The target is a Rad60/SUMO-like domain-containing protein from Poaceae.

Target sequence: MITLKVLDNEGRRAVHTMRTSDKLQALMDAYYAKASDVTYGTGTFMFDGSVRLRGCKTPADLDLNDGDEIEFYETQVGGGRGCA

Starting binder sequence: SEEEKRRRLRANMVELVEYFTKEHGLSAEKIRAAFAQYANDPIFVALTQNLVKLRGQIAALEAAGKGGSEEGQKLRRRLARAEAVFEELVAQQ

A model of the two together, with the target as the first chain:
């Protein structure tokens, strides 16, 4: 079990505890359920500023550690072309 | 503050220009162009901050004799992944 922190651009923080083998979709769904001011599916979850989280991936797939921080952005910002 | 953010970004630019020109053969001019283009992009700012942070974390583990540890291996994989994204952005300049 690891605990991950989701940070938005307003400094709000949500925590989610999951197995490293569980799909990150669970973290995304839990975040949207708590963030009543955000429309489901309208944001991007980023890690290390380099990896866009996909719901089908797991914490193990991305080498996430307990206490790691995930950045949430309501509007995709930046020039980098992800696999979206 | 905005002044603190600008100072941090410039300091990271200085470090990463030196690192990527020496270790990866990238053009300093193209690196600086990427910083100028993406200065206000929070994803790019996070990328540069995490590159510097990962390099420091790896150096600290190596100094403690733990560079071959599982955490050291994970941090190197994370660094390589972030470096690949950074190099791609620089190549577009």
């Amino acid at each position: 079990m690891i605990t991950l922190k989701v940070l938005d651009n307003e400094g709000r923080r949500a925590v989610h505890t999951m197995r490293t083998s569980d799909k990150l979709q669970a973290l995304m769904d839990a975040y949207y359920a708590k963030a009543s001011d955000v429309t489901y599916g309208t944001g991007t979850f980023m890690f290390d500023g380099s990896v866009r989280l996909r719901g089908c991936k797991t914490p193990a797939d991305l080498d996430l550690n307990d206490g790691d921080e995930i950045e949430f952005y309501e509007t995709q910002v930046g020039g980098g072309r992800g696999c979206a | 503050s905005e002044e603190e953010k600008r100072r941090r970004l410039r300091a990271n630019m200085v470090e990463l220009v030196e690192y990527f020109t020496k270790e990866h053969g990238l053009s300093a001019e193209k690196i600086r162009a990427a910083f100028a283009q993406y200065a206000n992009d929070p994803i790019f700012v996070a990328l540069t901050q995490n590159l510097v942070k990962l390099r420091g974390q790896i150096a600290a583990l190596e100094a403690a004799g733990k560079g071959g540890s599982e955490e050291g291996q994970k941090l190197r994989r994370r660094l390589a992944r972030a470096e690949a994204v950074f190099e791609e952005l620089v190549a577009q300049q």

All structures and binding effects here are model predictions, and experiments might show something different.

## Round 1

Problem: What happens with lysine in place of Arg78, on the binder's helix 4?

Solution: The edit is predicted to weaken binding greatly, so the starting design remains the incumbent. Arg78 forms salt bridges with target Asp48 and Asp68 and rests against target Phe47 and Asp63, whereas the variant cannot be placed reliably. Lysine keeps the charge, which suggests that arginine's broad guanidinium group is what spans these carboxylates.

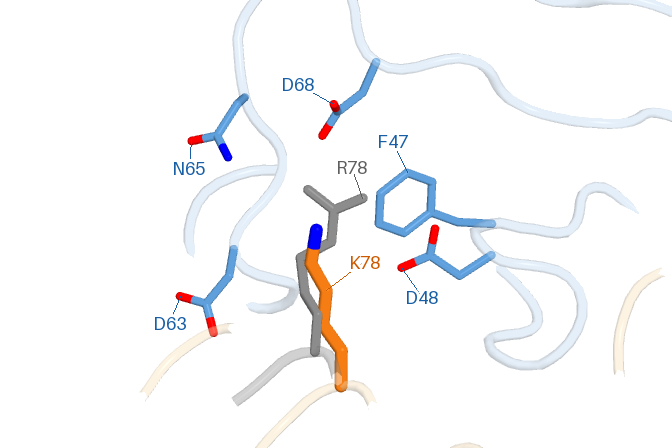
Lysine (orange) in place of Arg78 (gray), with target Phe47, Asp48, Asp63 and Asp68 in blue. In every panel, a dashed line is a polar contact in that particular model; only those that persist from model to model count as bonds in the text.

## Round 2

Problem: How does the binder fare with arginine in place of Ile43, on helix 3?

Solution: The modelled interface improves, and this variant becomes the incumbent. Isoleucine touches target Met46, Tyr73 and Val77, while arginine keeps only Tyr73. Elsewhere, binder Asn50 gains a hydrogen bond to target Glu71, and binder Arg78 gains contact with target Asp48 and a hydrogen bond to the backbone of target Asp63. The benefit may therefore come from a small shift in how the binder sits.

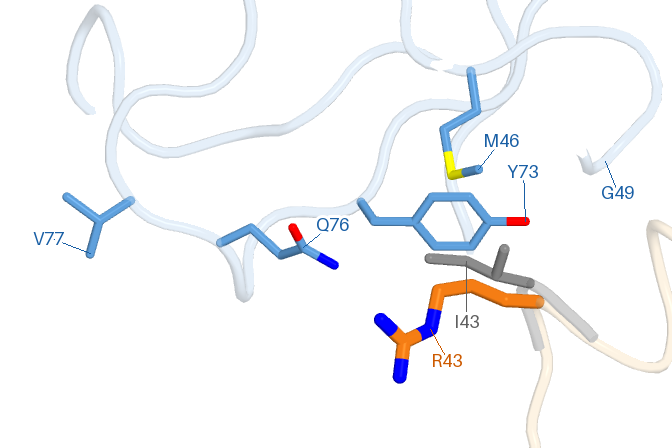
Arginine in place of Ile43, with target Met46, Tyr73 and Val77.

## Round 3

Problem: What follows from aspartate in place of Arg77, on binder helix 4?

Solution: This edit is expected to reduce affinity sharply and is dropped. Arg77 makes a salt bridge with target Asp63, and no dependable complex emerges for the variant. Aspartate probably turns that attraction into repulsion.

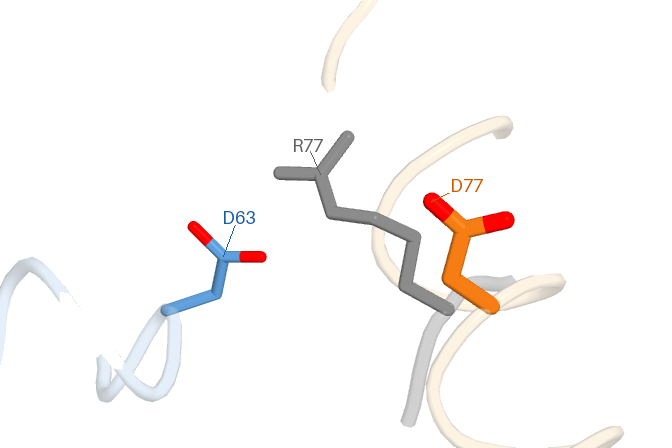
Aspartate in place of Arg77, with target Asp63.

## Round 4

Problem: Binder helix 4 receives arginine in place of Ala82. What is the effect?

Solution: The modelled interface deteriorates severely, and Ala82 stays. Alanine only grazes target Asp48 and Ser50, and with arginine the binding arrangement becomes uncertain. Despite the nearby negative charge, there may be too little room for a long side chain.

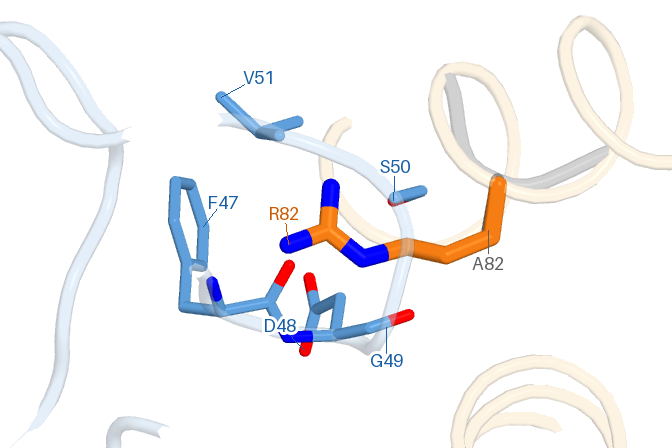
Arginine in place of Ala82, overlaid on the incumbent's pose, with target Asp48, Gly49 and Ser50.

## Round 5

Problem: What does aspartate in place of Leu47 do on binder helix 3?

Solution: It is predicted to weaken binding greatly, so the incumbent stands. Leu47 lies against target Gly49 and Ser50, while the variant finds no convincing fit. Aspartate likely removes nonpolar cover from this turn and brings an unfavorable charge near target Asp48.

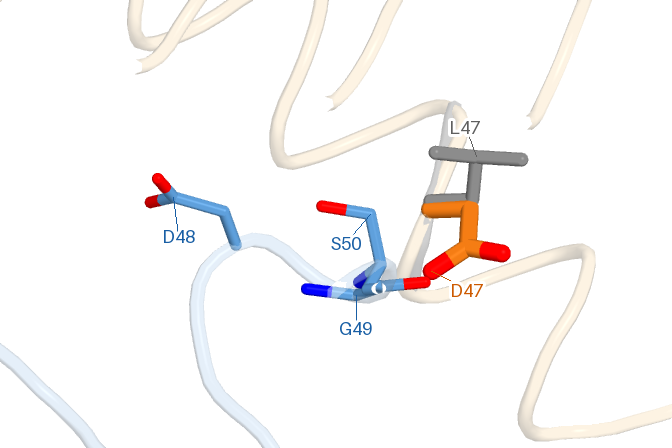
Aspartate in place of Leu47, overlaid on the incumbent's pose, with target Asp48, Gly49 and Ser50.

## Round 6

Problem: The binder takes threonine in place of Arg43, and histidine in place of each of Leu47, Asn50 and Arg78. What results?

Solution: Together these edits are expected to reduce affinity steeply, and none is kept. The old helix 3 residues contact target Tyr73, Glu71 and the turn from Asp48 to Ser50, while Arg78 pairs with target Asp48 and Asp68. The variant has no reliable placement. A shorter, mostly neutral histidine is unlikely to sustain those salt bridges, though no single edit can be blamed.

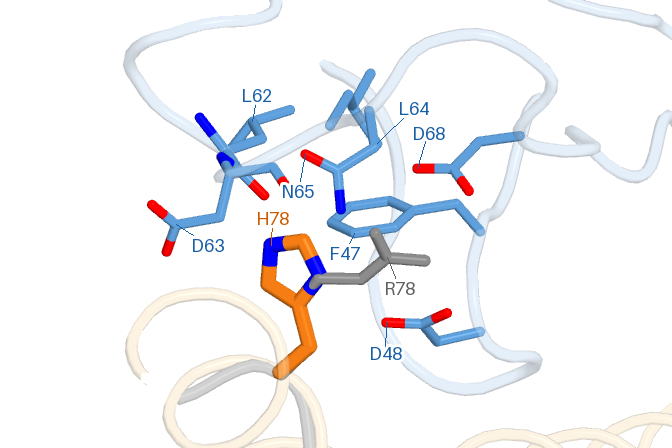
Histidine in place of Arg78, overlaid on the incumbent's pose, with target Asp48, Asp63 and Asp68.

## Round 7

Problem: How does the binder respond to tyrosine in place of Leu47, glutamine in place of Leu75, lysine in place of Ala82 and methionine in place of Val85?

Solution: The modelled interface deteriorates greatly, leaving the incumbent unchanged. Binder Leu47 and Val85 both meet target Ser50, Ala82 lies just beside it, and Leu75 brushes target Asn65. The new contacts cannot be assigned with confidence. Larger side chains may crowd the turn around target Ser50, but their effects are not separated.

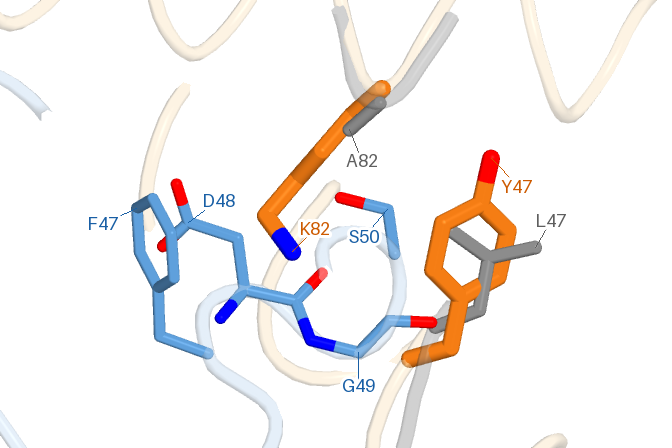
Tyrosine in place of Leu47 and lysine in place of Ala82, overlaid on the incumbent's pose, with target Phe47 through Ser50.

## Round 8

Problem: Consider a binder with serine in place of Leu47, histidine in place of Asn50, and asparagine in place of both Leu54 and Arg77. How does it compare?

Solution: Much weaker binding is predicted, and the set is discarded. In the incumbent, Leu47 covers target Gly49 and Ser50, Asn50 and Leu54 touch target Asp48, and Arg77 pairs with target Asp63. The variant yields no trustworthy complex, plausibly because nonpolar packing and a charge pair disappear together.

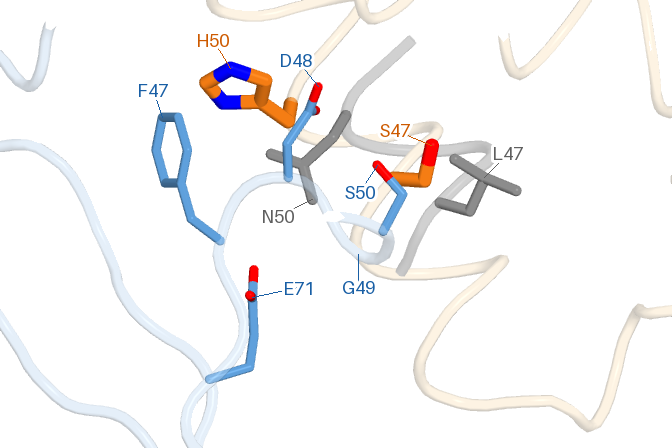
Histidine in place of Asn50 and serine in place of Leu47, with target Asp48, Gly49, Ser50 and Glu71.

## Round 9

Problem: What comes of alanine in place of Asn50, on binder helix 3?

Solution: The edit is expected to enhance affinity, and it joins Arg43 in the incumbent. Alanine still touches target Asp48 but gives up the hydrogen bond to target Glu71. Binder Arg78 also loses its packing against Asp48 while keeping the salt bridge. These losses do not explain the gain. Alanine may stabilize the helix or avoid the cost of stripping water from an amide.

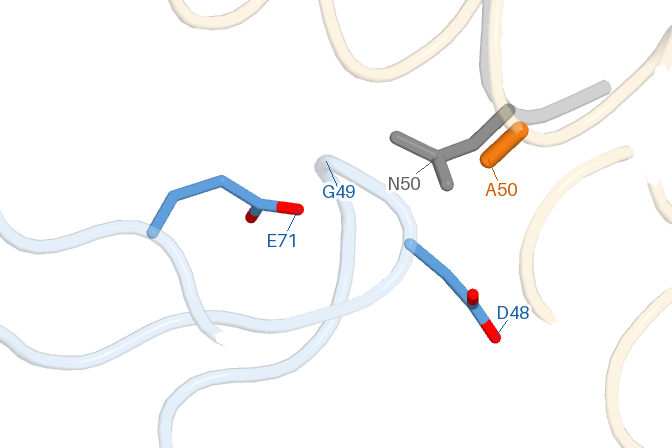
Alanine in place of Asn50, with target Asp48, Gly49 and Glu71.

## Round 10

Problem: The binder receives arginine in place of Glu4, serine in place of Arg43, asparagine in place of Ala50 and aspartate in place of Lys66. What happens?

Solution: The combination is predicted to weaken binding greatly and is not carried forward. Position 4 on helix 1 and position 66 in a loop have no lasting target contact in either design. Ser43 still meets target Tyr73, and Asn50 regains its hydrogen bond to target Glu71. Undoing round 9 may contribute, but the contacts do not account for so large a decline.

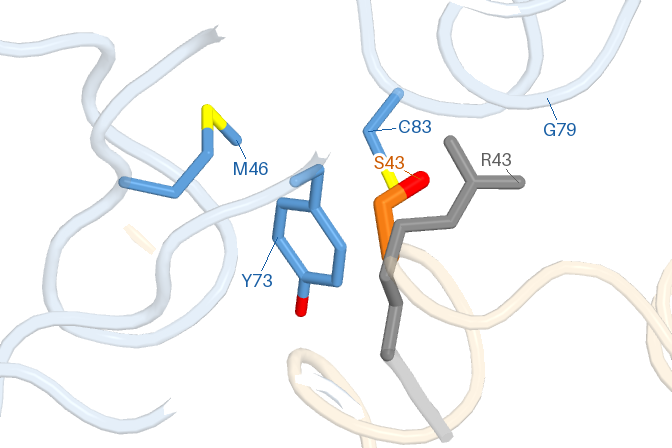
Serine in place of Arg43, with target Met46 and Tyr73.

## Round 11

Problem: With Arg43 and Ala50 now in the binder, what does lysine in place of Arg78 do?

Solution: It is expected to reduce affinity, so Arg78 is retained. Lysine preserves contact with target Phe47 and Asp63, the hydrogen bond to the Asp63 backbone and the salt bridge with target Asp68. It loses the bridge to target Asp48, and a new contact between binder Arg81 and target Leu62 apparently fails to compensate. As in round 1, charge alone seems insufficient.

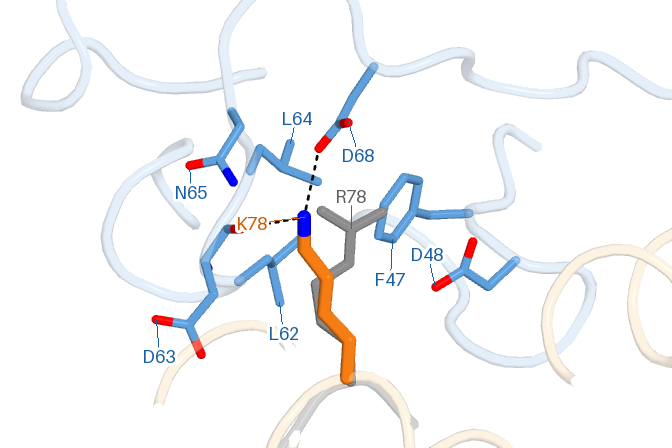
Lysine in place of Arg78, with target Phe47, Asp48, Asp63 and Asp68.

## Round 12

Problem: How does arginine in place of Lys74, on binder helix 4, affect the design?

Solution: Predicted binding is about the same, and the incumbent keeps Lys74. Both side chains lie against target Asp63, and arginine adds a hydrogen bond to target Asn65. That bond may be worth little more than the bonds to water it replaces.

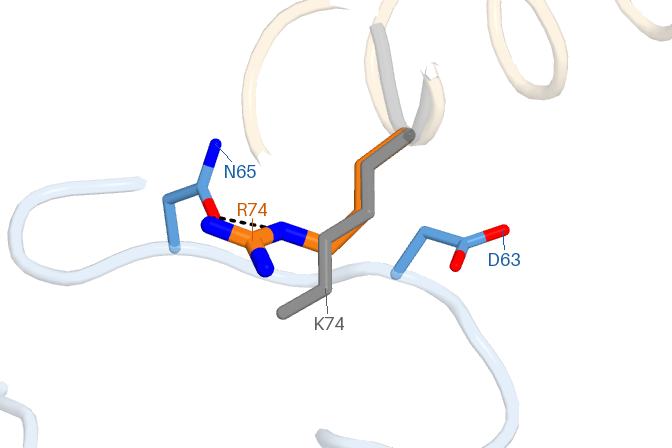
Arginine in place of Lys74, with target Asp63 and Asn65.

## Round 13

Problem: What if the binder has glutamine in place of Arg43, alanine in place of Leu47, phenylalanine in place of Arg77 and proline in place of Arg78?

Solution: The modelled interface deteriorates drastically, and the incumbent holds. Arg43 and Leu47 contact target Tyr73 and Gly49, respectively, while Arg77 and Arg78 supply salt bridges to target Asp63, Asp48 and Asp68. The variant's position on the target is unresolved. Lost charge, reduced packing and a proline disrupting helix 4 could each contribute.

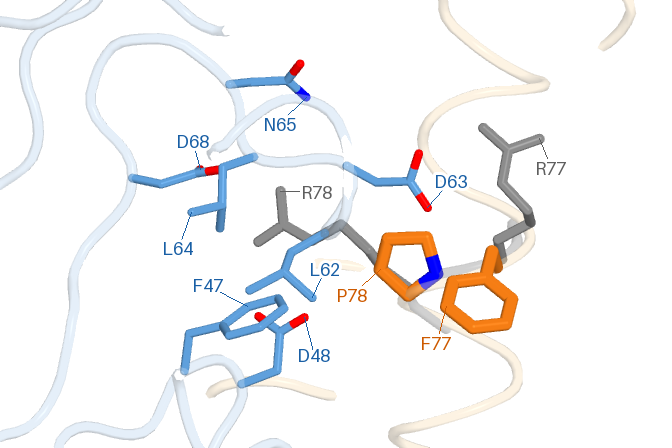
Proline in place of Arg78 and phenylalanine in place of Arg77, overlaid on the incumbent's pose, with target Asp48, Asp63 and Asp68.

## Round 14

Problem: What is the effect of glutamate in place of Lys74, on binder helix 4?

Solution: A large drop in affinity is expected, and the edit is set aside. Lysine sits against target Asp63, whereas glutamate leaves no credible bound arrangement. Since arginine is tolerated here, repulsion from this acidic target loop is a likely cause.

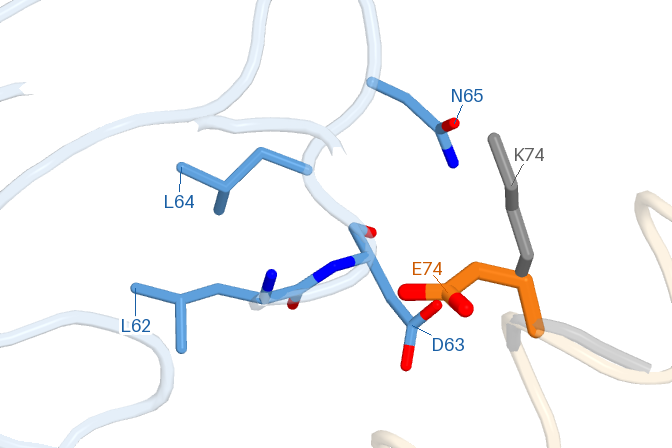
Glutamate in place of Lys74, overlaid on the incumbent's pose, with target Asp63 and Asn65.

## Round 15

Problem: Binder helix 3 takes lysine in place of Ala46. How does it fare?

Solution: The modelled interface is about as good as before, so Ala46 remains. Either residue touches target Glu71, but lysine forms no salt bridge with it. Placing opposite charges near each other seems to add little here.

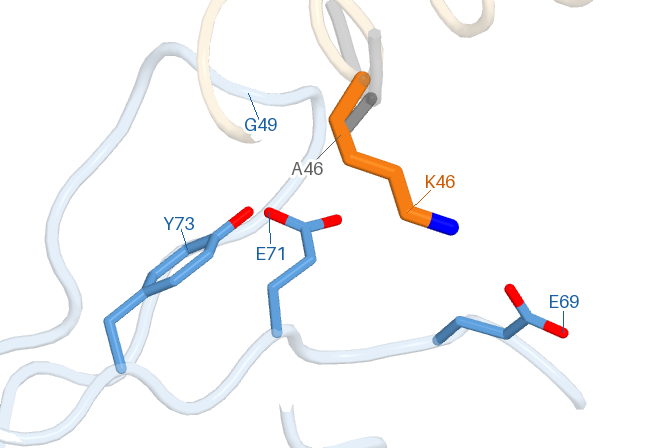
Lysine in place of Ala46, with target Glu69, Glu71 and Tyr73.

## Round 16

Problem: What results when the binder has methionine in place of Asn12, arginine in place of Gln37, alanine in place of Gly56 and aspartate in place of Gly68?

Solution: Expected affinity is essentially unchanged, and the edits are not adopted. These positions lie on helices 1, 2 and 3 and in a loop, respectively. None engages the target consistently before or after, which fits the neutral result.

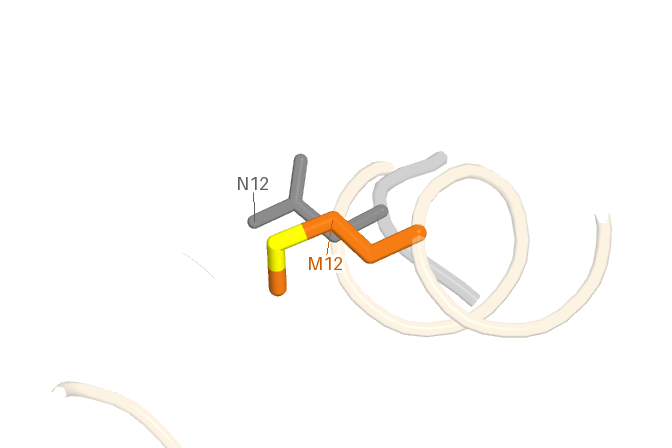
Methionine in place of Asn12, with no target residue near enough to be drawn.

## Round 17

Problem: How does the binder fare with methionine in place of Asn12, phenylalanine in place of Asp41, isoleucine in place of Arg43 and arginine in place of Lys74?

Solution: These edits are predicted to strengthen binding, and all enter the incumbent. Ile43 keeps contact with target Tyr73 and adds target Met46 and Gly49. Arg74 still touches target Asp63, and now also hydrogen bonds to its backbone, meets target Asn65 and forms a salt bridge with target Asp68. Meanwhile, binder Arg78 loses its contacts with Asp63, and binder Arg81 loses a salt bridge to it. Position 12 on helix 1 and position 41 in a loop remain without stable target contacts.

No edit can take the credit alone. Arg74 by itself is neutral in round 12, and Ile43 trails arginine in round 2, so their value may depend on the surrounding sequence.

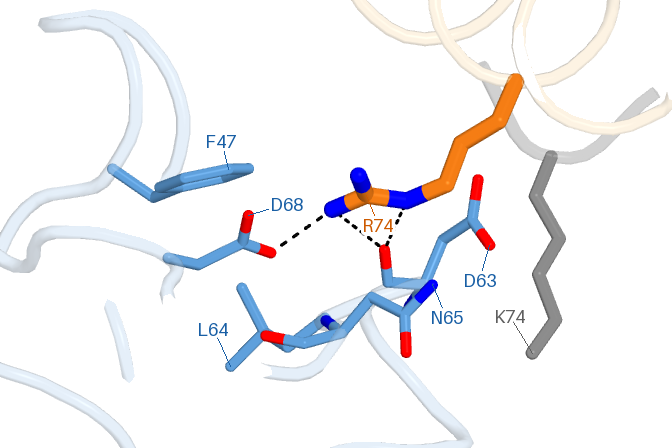
Arginine in place of Lys74, with target Asp63, Asn65 and Asp68.

## What the predictions favor

The best design is the round 17 variant, predicted to bind far more strongly than the start. It differs from the start by Met12, Phe41, Ala50 and Arg74.

Final binder sequence: SEEEKRRRLRAMMVELVEYFTKEHGLSAEKIRAAFAQYANFPIFVALTQALVKLRGQIAALEAAGKGGSEEGQRLRRRLARAEAVFEELVAQQ

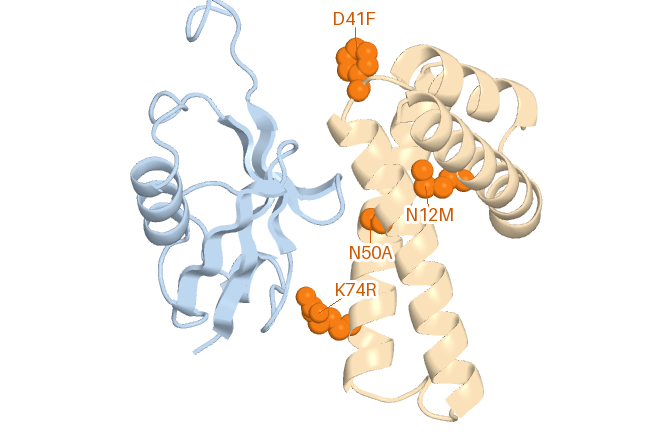
The whole final complex, with the target pale blue, the binder pale orange and side chains that differ from the start as orange spheres.

The predictions favor a positively charged face on binder helix 4 against the target's acidic loops. In the best design, Arg74 pairs with target Asp68, Arg77 with target Asp63 and Arg78 with target Asp48. Position 78 prefers arginine even over lysine, while position 74 accepts either. Binder Arg81 extends this face by touching target Val51 and hydrogen bonding to the backbone of target Leu62.

Beside these charges, the predictions favor compact nonpolar side chains: binder Leu47 at target Gly49, Ala50 at target Asp48, Val85 at target Ser50, and a small Ala82. Binder Pro42 and Ile43 cover target Tyr73, although arginine can also serve at position 43. The edits to avoid are acidic residues at binder positions 47, 74 and 77, long basic side chains at 82, and replacement of Arg78.